Researcher: What is the target, and where does the binder sit?

Modeller: It is a 2'-5' RNA ligase from an unclassified Novosphingobium, possibly just one domain. The site is its C-terminal tail and the surface nearby, where a 65-residue minibinder presents a helix and a sheet. Every structure and binding effect here is computed, not measured.

Researcher: The target sequence is: MKPARVQDRFFFAVVPPVETAERIAAHARAMGLKRARVTADRLHMTLAITKDFDQGECPPAYVETLLRAGRRIAAAPFEMMLGKIVVGKESILAQPGEGHAGGKAVYDCIAQAMAGMRAPLRPKVRYSPHMTLSYDTALTSRGLRKLGFGWQVTEVLLIHSLVGLHRHEVLDRWPLVPPPVRQASFAF

The starting binder is: DSELERRFRREAERVAPDVRRRLRLSPDDRFIIHAYEYRGETYFLIQYGDRWYLYHNGHLRRIRR

A model of the two together, with the target as the first chain:
Amino acid sequence: MKPARVQDRFFFAVVPPVETAERIAAHARAMGLKRARVTADRLHMTLAITKDFDQGECPPAYVETLLRAGRRIAAAPFEMMLGKIVVGKESILAQPGEGHAGGKAVYDCIAQAMAGMRAPLRPKVRYSPHMTLSYDTALTSRGLRKLGFGWQVTEVLLIHSLVGLHRHEVLDRWPLVPPPVRQASFAF
Amino acid sequence: DSELERRFRREAERVAPDVRRRLRLSPDDRFIIHAYEYRGETYFLIQYGDRWYLYHNGHLRRIRR
């Protein structure tokens, strides 16, 4: 018997509001994505991923660095609209139809902060925003449906994933606030 | 420069009543609006004591500073 290796992975994501997530999950079910569908409470658009660490090998300082990078995000809120569905090697994904540039601004903040602290995210993987809809590729959708679901992205979450156990924990979240340059202040 | 500040003042004065209403502030409560522009859009950081909010396009959200 070969037990699955448990790995720690961290990722920064944006999450649809509950009502939107429920509609996305219902739509995925209606489209025939039945097996291993991601439930509404687990739907997220991944913006940045760390490398995988064997259980217990991720330095606590690396997690603190991720938290510091999150606190330094300075990017505008933006509209995310799900676009095309892609059948990947091990999963079925939705990619942005709108919001790719907004997510890129967030990714760049994170990547630059991590690089400046000499703690790069994941080697050889660049910005590739995606929302996993199903971990099963048995149902293939040709002609690719566009998902017309969107939401205003106003915050970014840092999520700890226990890869192999399919467990996610939110470590922190940060509101999106564009960098204030040349501001003027008024009392009321 | 002073033209920009006058524009920000007008915009802050325009949104201040909505901020007061949505935060449920009394007429005696004081708050500060920090106005700035980012990529052609005006954003307002609202400071009420140690609480901070972002106001943009009619949306008001609590933020962490």

The best design so far is the parent sequence, and residue numbers above 65 belong to the target. In round one, which way does affinity move with H34R/R64Y? Binder H34 hydrogen-bonds to target S185 and touches Q183, while R64 forms a salt bridge with D172 and bonds to the R173 backbone.

Modeller: Sharply downward, by prediction, and no reliable complex emerges. Either substitution could disrupt those polar contacts, so the parent stays.

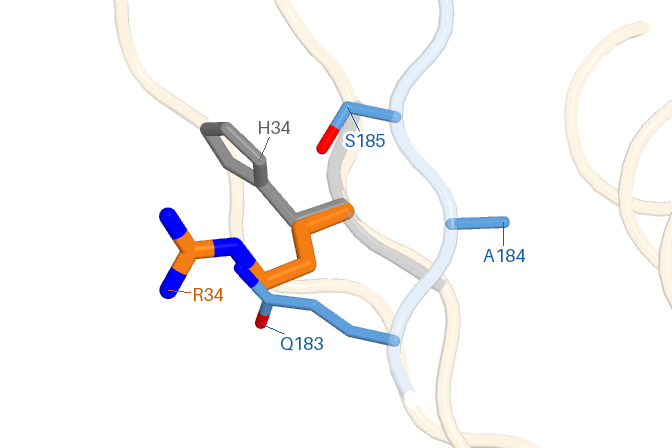
H34R overlaid on the parent's pose near Q183, A184 and S185, with the old side chain gray, the new orange and target residues blue. Here and below, any dashes link polar atoms that lie close in one sampled model; the text goes by what most predictions agree on, which may be fewer bonds.

Researcher: Keep, cut or indifferent on F8L/R61Q? Helix residue F8 rests on target A184 and F186, and strand residue R61 on T154.

Modeller: Keep; predicted binding improves, making this the parent sequence. L8 retains F186, Q61 retains T154, and binder L4 now reaches R182. The smaller leucine may let the helix settle closer, though neither mutation can be credited alone.

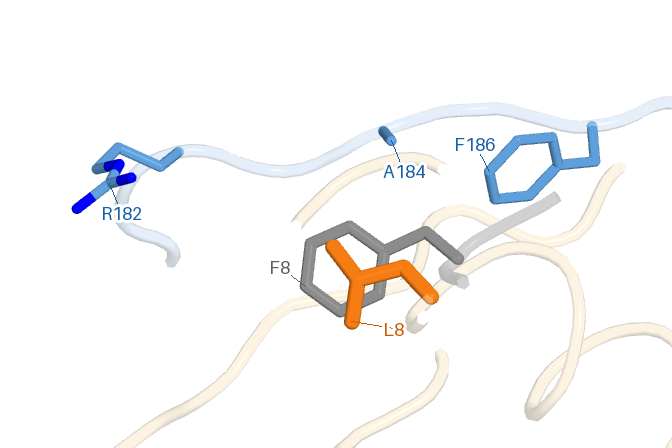
F8L with target R182, A184 and F186.

Researcher: Does L4F/A16P/R20H/R30W hurt binding? On the helix, L4 touches target R182 and A16 touches F188, which R20 and loop residue R30 only graze.

Modeller: Yes, badly in the prediction, which finds no convincing placement. Proline lacks the backbone NH that a helix needs, so A16P is a suspect, but the others could contribute.

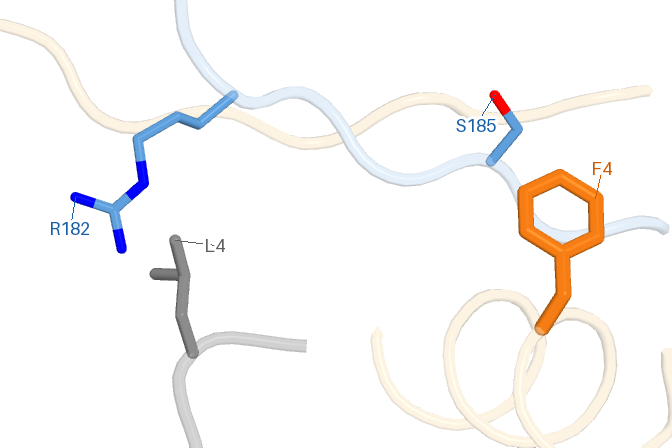
L4F overlaid on the parent's pose near target R182 and S185.

Researcher: How does L54I/Q61E fare? In the sheet, L54 lies against target P77 and V177, and Q61 against T154.

Modeller: Far worse, as modelled, with no dependable pose. Isoleucine branches closer to the backbone and may fit poorly, or glutamate's negative charge may be unwelcome near T154.

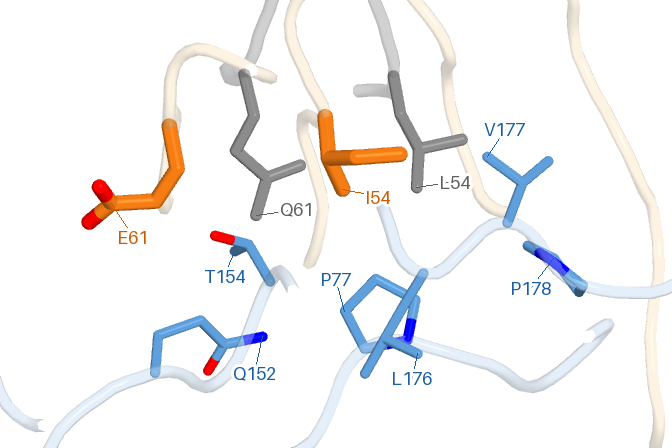
L54I/Q61E with target P77, T154 and V177.

Researcher: Predict the shift for A16I/R30Q. A16 sits against target F188, and R30 just brushes it.

Modeller: Affinity is expected to drop steeply. I16 still meets F188 and Q30 stays marginal, but binder A12 loses F186. Extra bulk at 16 may prop the helix away from the tail.

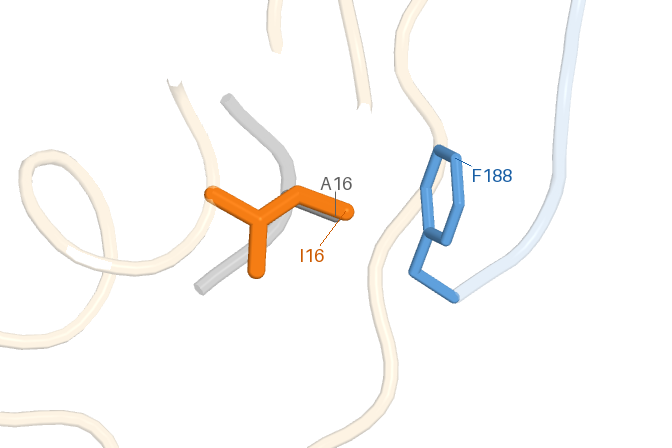
A16I with target F188.

Researcher: Good or bad for binding: I63M/R64N? In the binder's end loop, I63 covers target P175 and V177, and R64 engages D172 and R173.

Modeller: Predicted to be very bad. M63 keeps its partners and N64 hydrogen-bonds to D172 and the R173 backbone, but the salt bridge is gone and the sheet's contacts shift. Losing the charge pair may matter, as in round one.

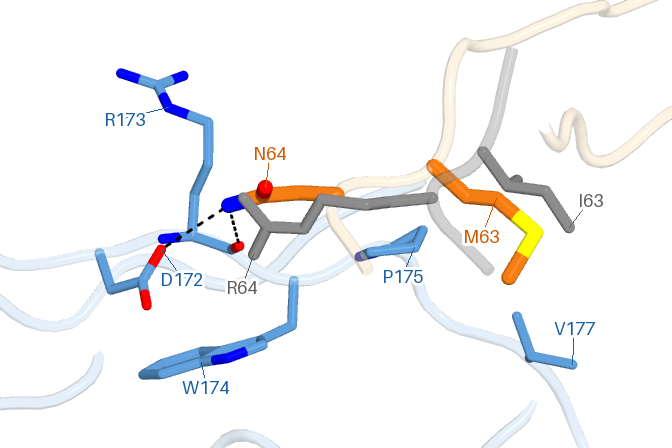
I63M/R64N with target D172, R173, P175 and V177.

Researcher: Where does affinity go with E5D/A12V? On the helix, E5 touches target F186, and A12 touches both F186 and F188.

Modeller: Nowhere much, by prediction, so the parent stands. The shorter D5 scarcely reaches the target and binder E13 loses F188, while V12 keeps both rings. Position 12 seems to have room for valine.

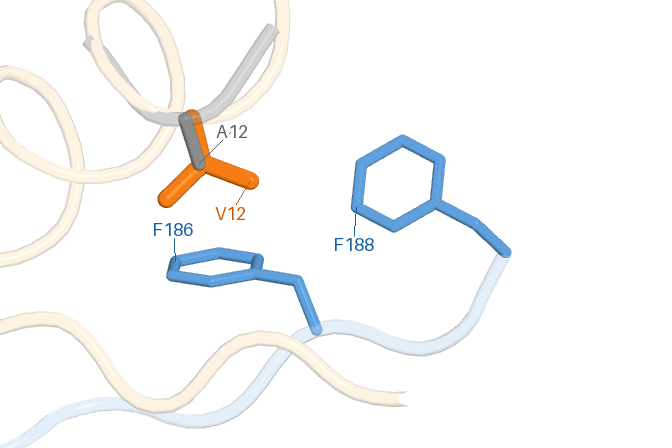
A12V with target F186 and F188.

Researcher: What's your call on A16F/H34Q? A16 contacts target F188, and H34, on the first strand, hydrogen-bonds to S185.

Modeller: Cut; modelled binding is much worse. F16 still touches F188, but Q34 loses the hydrogen bond and only skims the tail. Crowding at 16 and the missing histidine are both plausible causes.

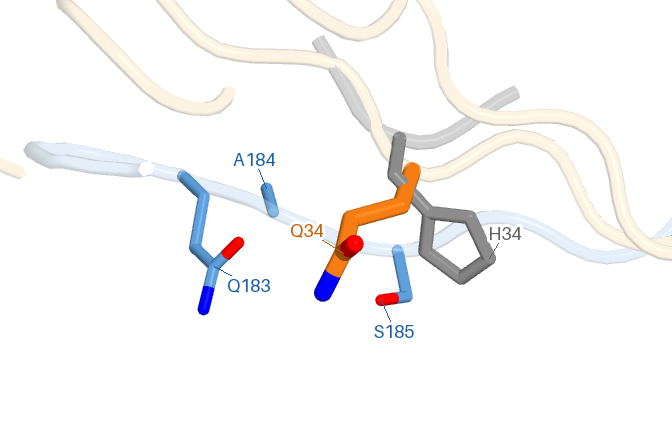
H34Q with target Q183, A184 and S185.

Researcher: Does E5R/Y38F do harm? E5 meets target F186, and Y38, on the first strand, lies over P178 and P179.

Modeller: No, predicted binding is essentially unchanged, and neither is carried forward. R5 adds contact with A184, and F38 keeps the prolines and adds A76. Aromatic rings stack well on proline, which may make the hydroxyl dispensable.

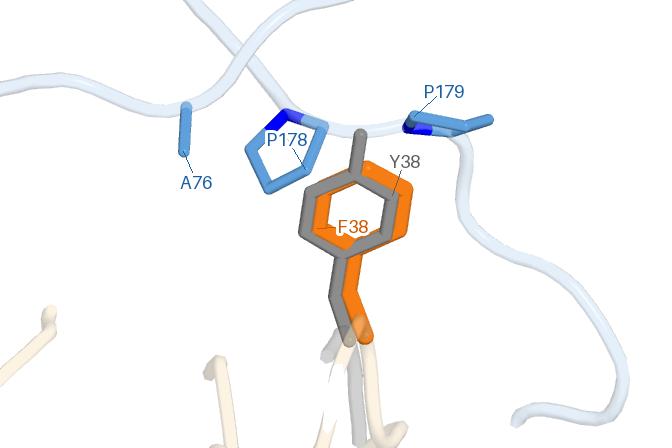
Y38F with target A76, P178 and P179.

Researcher: How does L8F/A12S compare? Both old residues touch target F186, and A12 also touches F188.

Modeller: About equally, in the model, so the parent stays. F8 regains A184 while L4 loses R182, and S12 keeps both rings, probably because it is nearly as small as alanine. This also cautions against crediting round two to leucine alone.

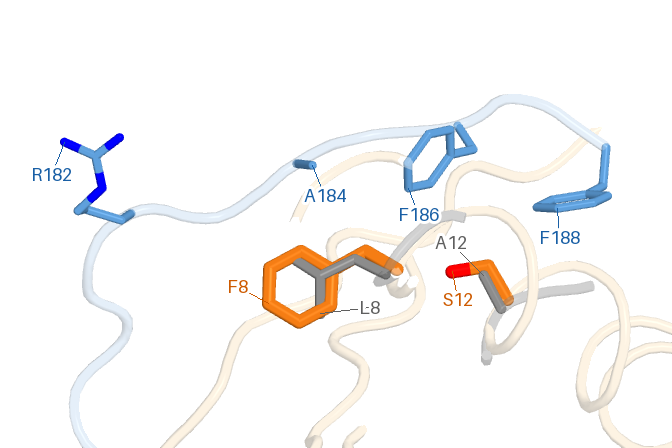
L8F/A12S with target R182, A184, F186 and F188.

Researcher: Which way does L4M/E13D shift things? These helix residues touch target R182 and F188, respectively.

Modeller: Neither way; predicted affinity holds and the parent stands. M4 has no lasting contact and D13 hardly reaches F188, suggesting that both original contacts are peripheral.

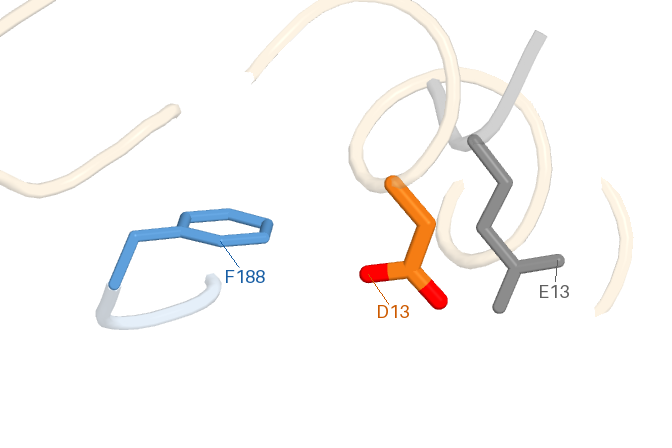
E13D with target F188.

Researcher: Is R9Y/Y38E good or bad? Helix residue R9 leans on target F186, and Y38 on P178 and P179.

Modeller: Very bad, by prediction, leaving no trustworthy complex. Glutamate puts a charge where a ring covered nonpolar prolines, a likely penalty, although Y9 may also be responsible.

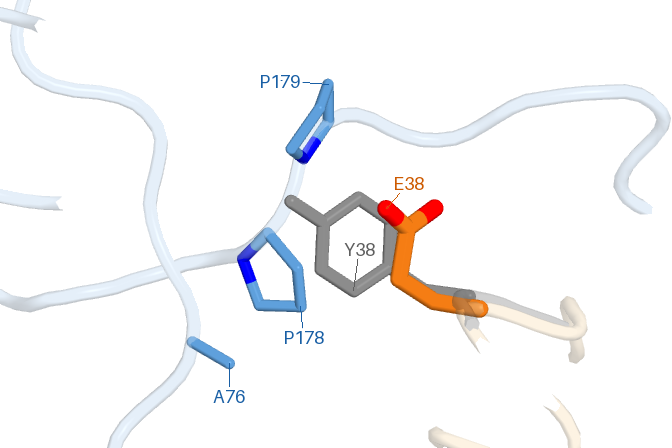
Y38E overlaid on the parent's pose near target A76, P178 and P179.

Researcher: How does affinity move with L8M/I33L? L8 touches target F186. On the first strand, I33 pairs its backbone with F186 and rests against F188.

Modeller: Far downward in the prediction, with no settled pose. Both swaps look mild, but beta-branched isoleucine favors strands more than leucine does, so the pairing may suffer. Methionine's part is unresolved.

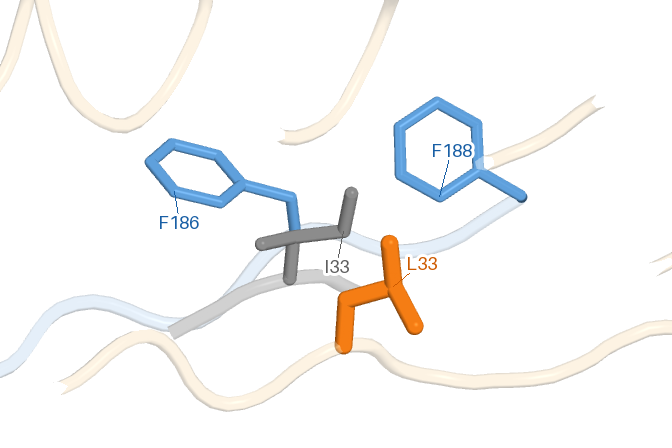
I33L with target F186 and F188.

Researcher: Keep or cut E5R/H59R, or neither? E5 touches target F186, and H59, on the fourth strand, touches Q152.

Modeller: Keep; computed binding improves, and this becomes the parent sequence. R5 spans A184 and F186, and R59 stays on Q152. E5R gave no gain alongside Y38F, which hints at a role for R59, but the contacts don't explain the improvement.

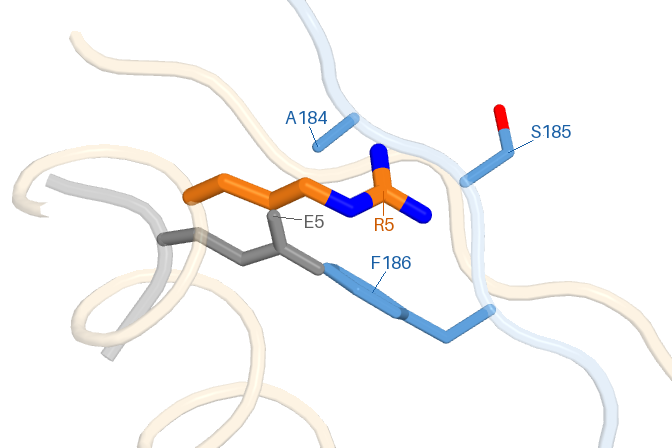
E5R with target A184, S185 and F186.

Researcher: Does Y36H/Y38W/L45Y/Q47E hurt? Y36 bonds to the target's P178 backbone and touches P178 through P180 and Q183. Y38 contacts A76, P178 and P179. On the second strand, L45 only grazes the tail and Q47 makes no regular contact.

Modeller: No, it is predicted to help, and all four enter the parent. H36 hydrogen-bonds to Q183, W38 covers P178 and P179, and Y45 bonds to the L176 backbone. H36 and Y45 both meet V177 and P178, while E47 stays clear.

Elsewhere, binder R5 bonds to the S185 backbone, L54 and I63 leave V177, and R7 comes near the like-charged R182. The new rings and hydrogen bonds probably outweigh those costs, as a group.

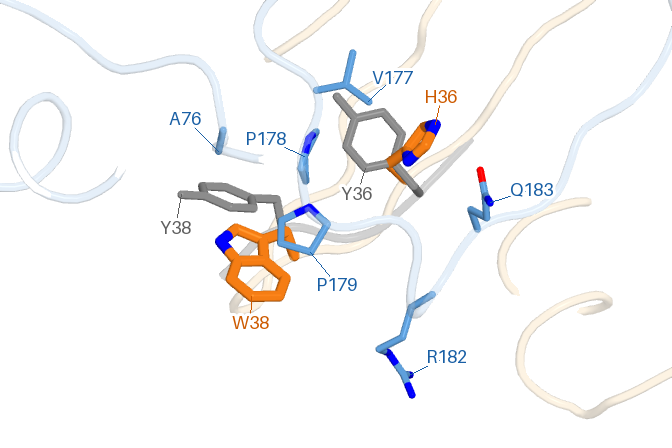
Y36H/Y38W near target V177, P178, P179 and Q183, with the earlier binder overlaid on the variant's pose.

Researcher: How does R5Y/L8E/A12Q/Y45F fare? R5, L8 and A12 all touch target F186, and R5 and Y45 bond to the backbone at S185 and L176, respectively.

Modeller: Much worse, as predicted, without a credible pose. Charged E8 and larger, polar Q12 probably suit the phenylalanine surface poorly, and F45 lacks the hydroxyl for bonding to L176.

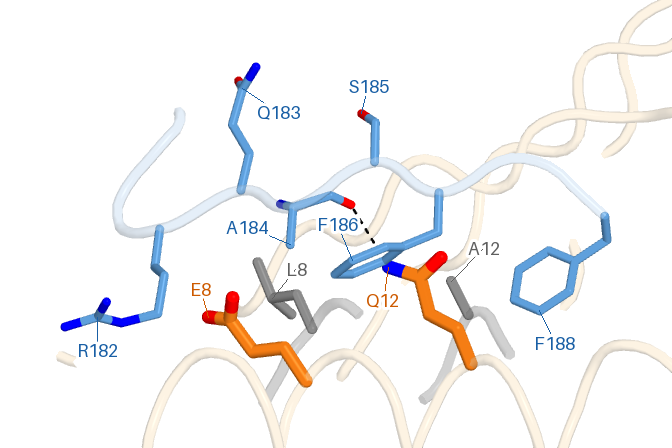
L8E/A12Q with target Q183, A184, F186 and F188.

Researcher: What shift do you expect from A12S/E41D? A12 touches target F186 and F188, while strand residue E41 has no consistent partner.

Modeller: Hardly any in predicted affinity, so the parent remains. S12 keeps both rings and D41 stays off the target, consistent with a swap that changes little at the interface.

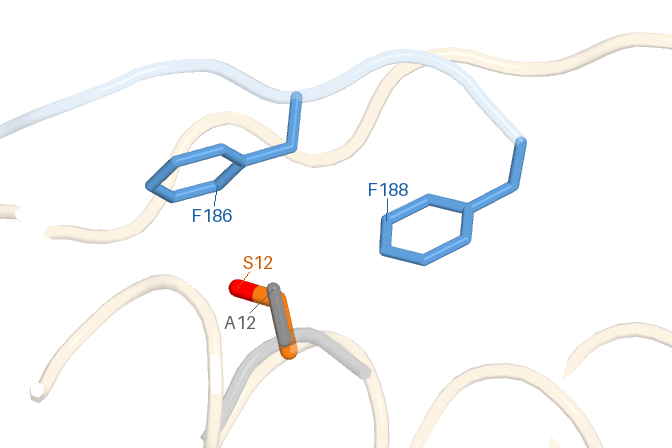
A12S with target F186 and F188.

Researcher: Good or bad: A12S/R62P? A12 has those same partners, and R62, on the fourth strand, makes no stable target contact.

Modeller: Neither, by prediction, and the parent is kept. S12 holds its contacts, and P62 stays clear of the target. R5 loses its bond to S185, so that bond may be dispensable.

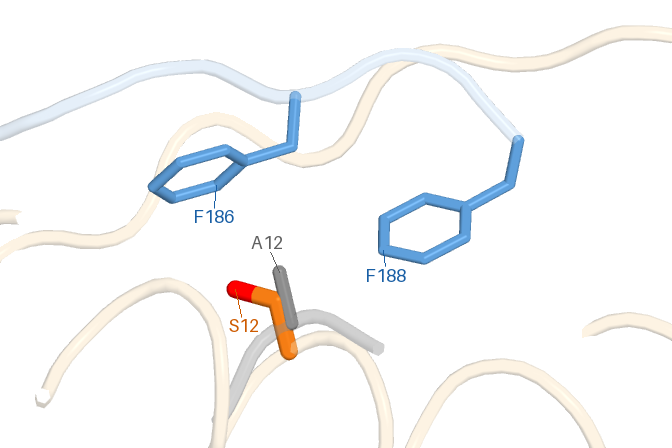
A12S beside target F186 and F188.

Researcher: Which design is best overall?

Modeller: The one from round fifteen, carrying E5R/F8L/Y36H/Y38W/L45Y/Q47E/H59R/R61Q. It is predicted to bind far better than the start, with a confidently modelled interface. Its sequence is: DSELRRRLRREAERVAPDVRRRLRLSPDDRFIIHAHEWRGETYFYIEYGDRWYLYHNGRLQRIRR

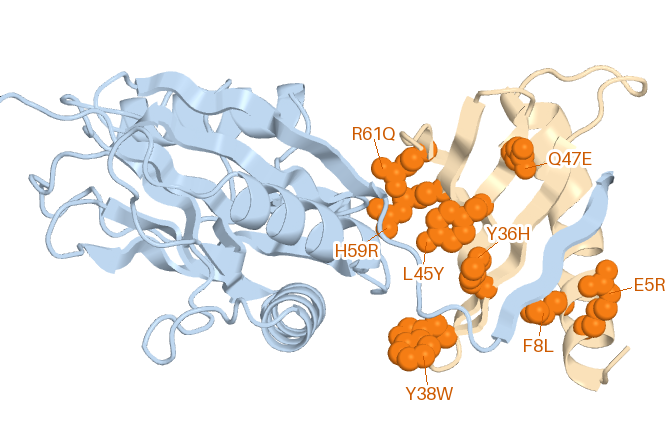
The final complex, with the target pale blue, the binder pale orange and side chains changed from the start as orange spheres.

Researcher: What does this target want from a binder?

Modeller: The predictions favor a strand that pairs with the tail: binder F31, I33, A35 and E37 form backbone hydrogen bonds with target F188, F186, A184 and R182. Along it, they favor keeping isoleucine at 33 and histidine at 34, facing S185.

Over target F186 and F188, they favor a helix with leucine or phenylalanine at 8, a compact residue at 12 and alanine at 16. Around L176 through Q183, they favor rings: an aromatic at 38 on the prolines, with H36 and Y45 supplying hydrogen bonds. Salt bridges from binder E37 to R182 and R59 to E79 complete the best model, though their value is untested.

They argue against bulk or proline at 16, and against acidic residues at 8, 38 or 61. Replacing R64 also accompanies large predicted losses, although its D172 salt bridge is absent from the best model. Every mutation came with others, so these preferences are inferences from combinations.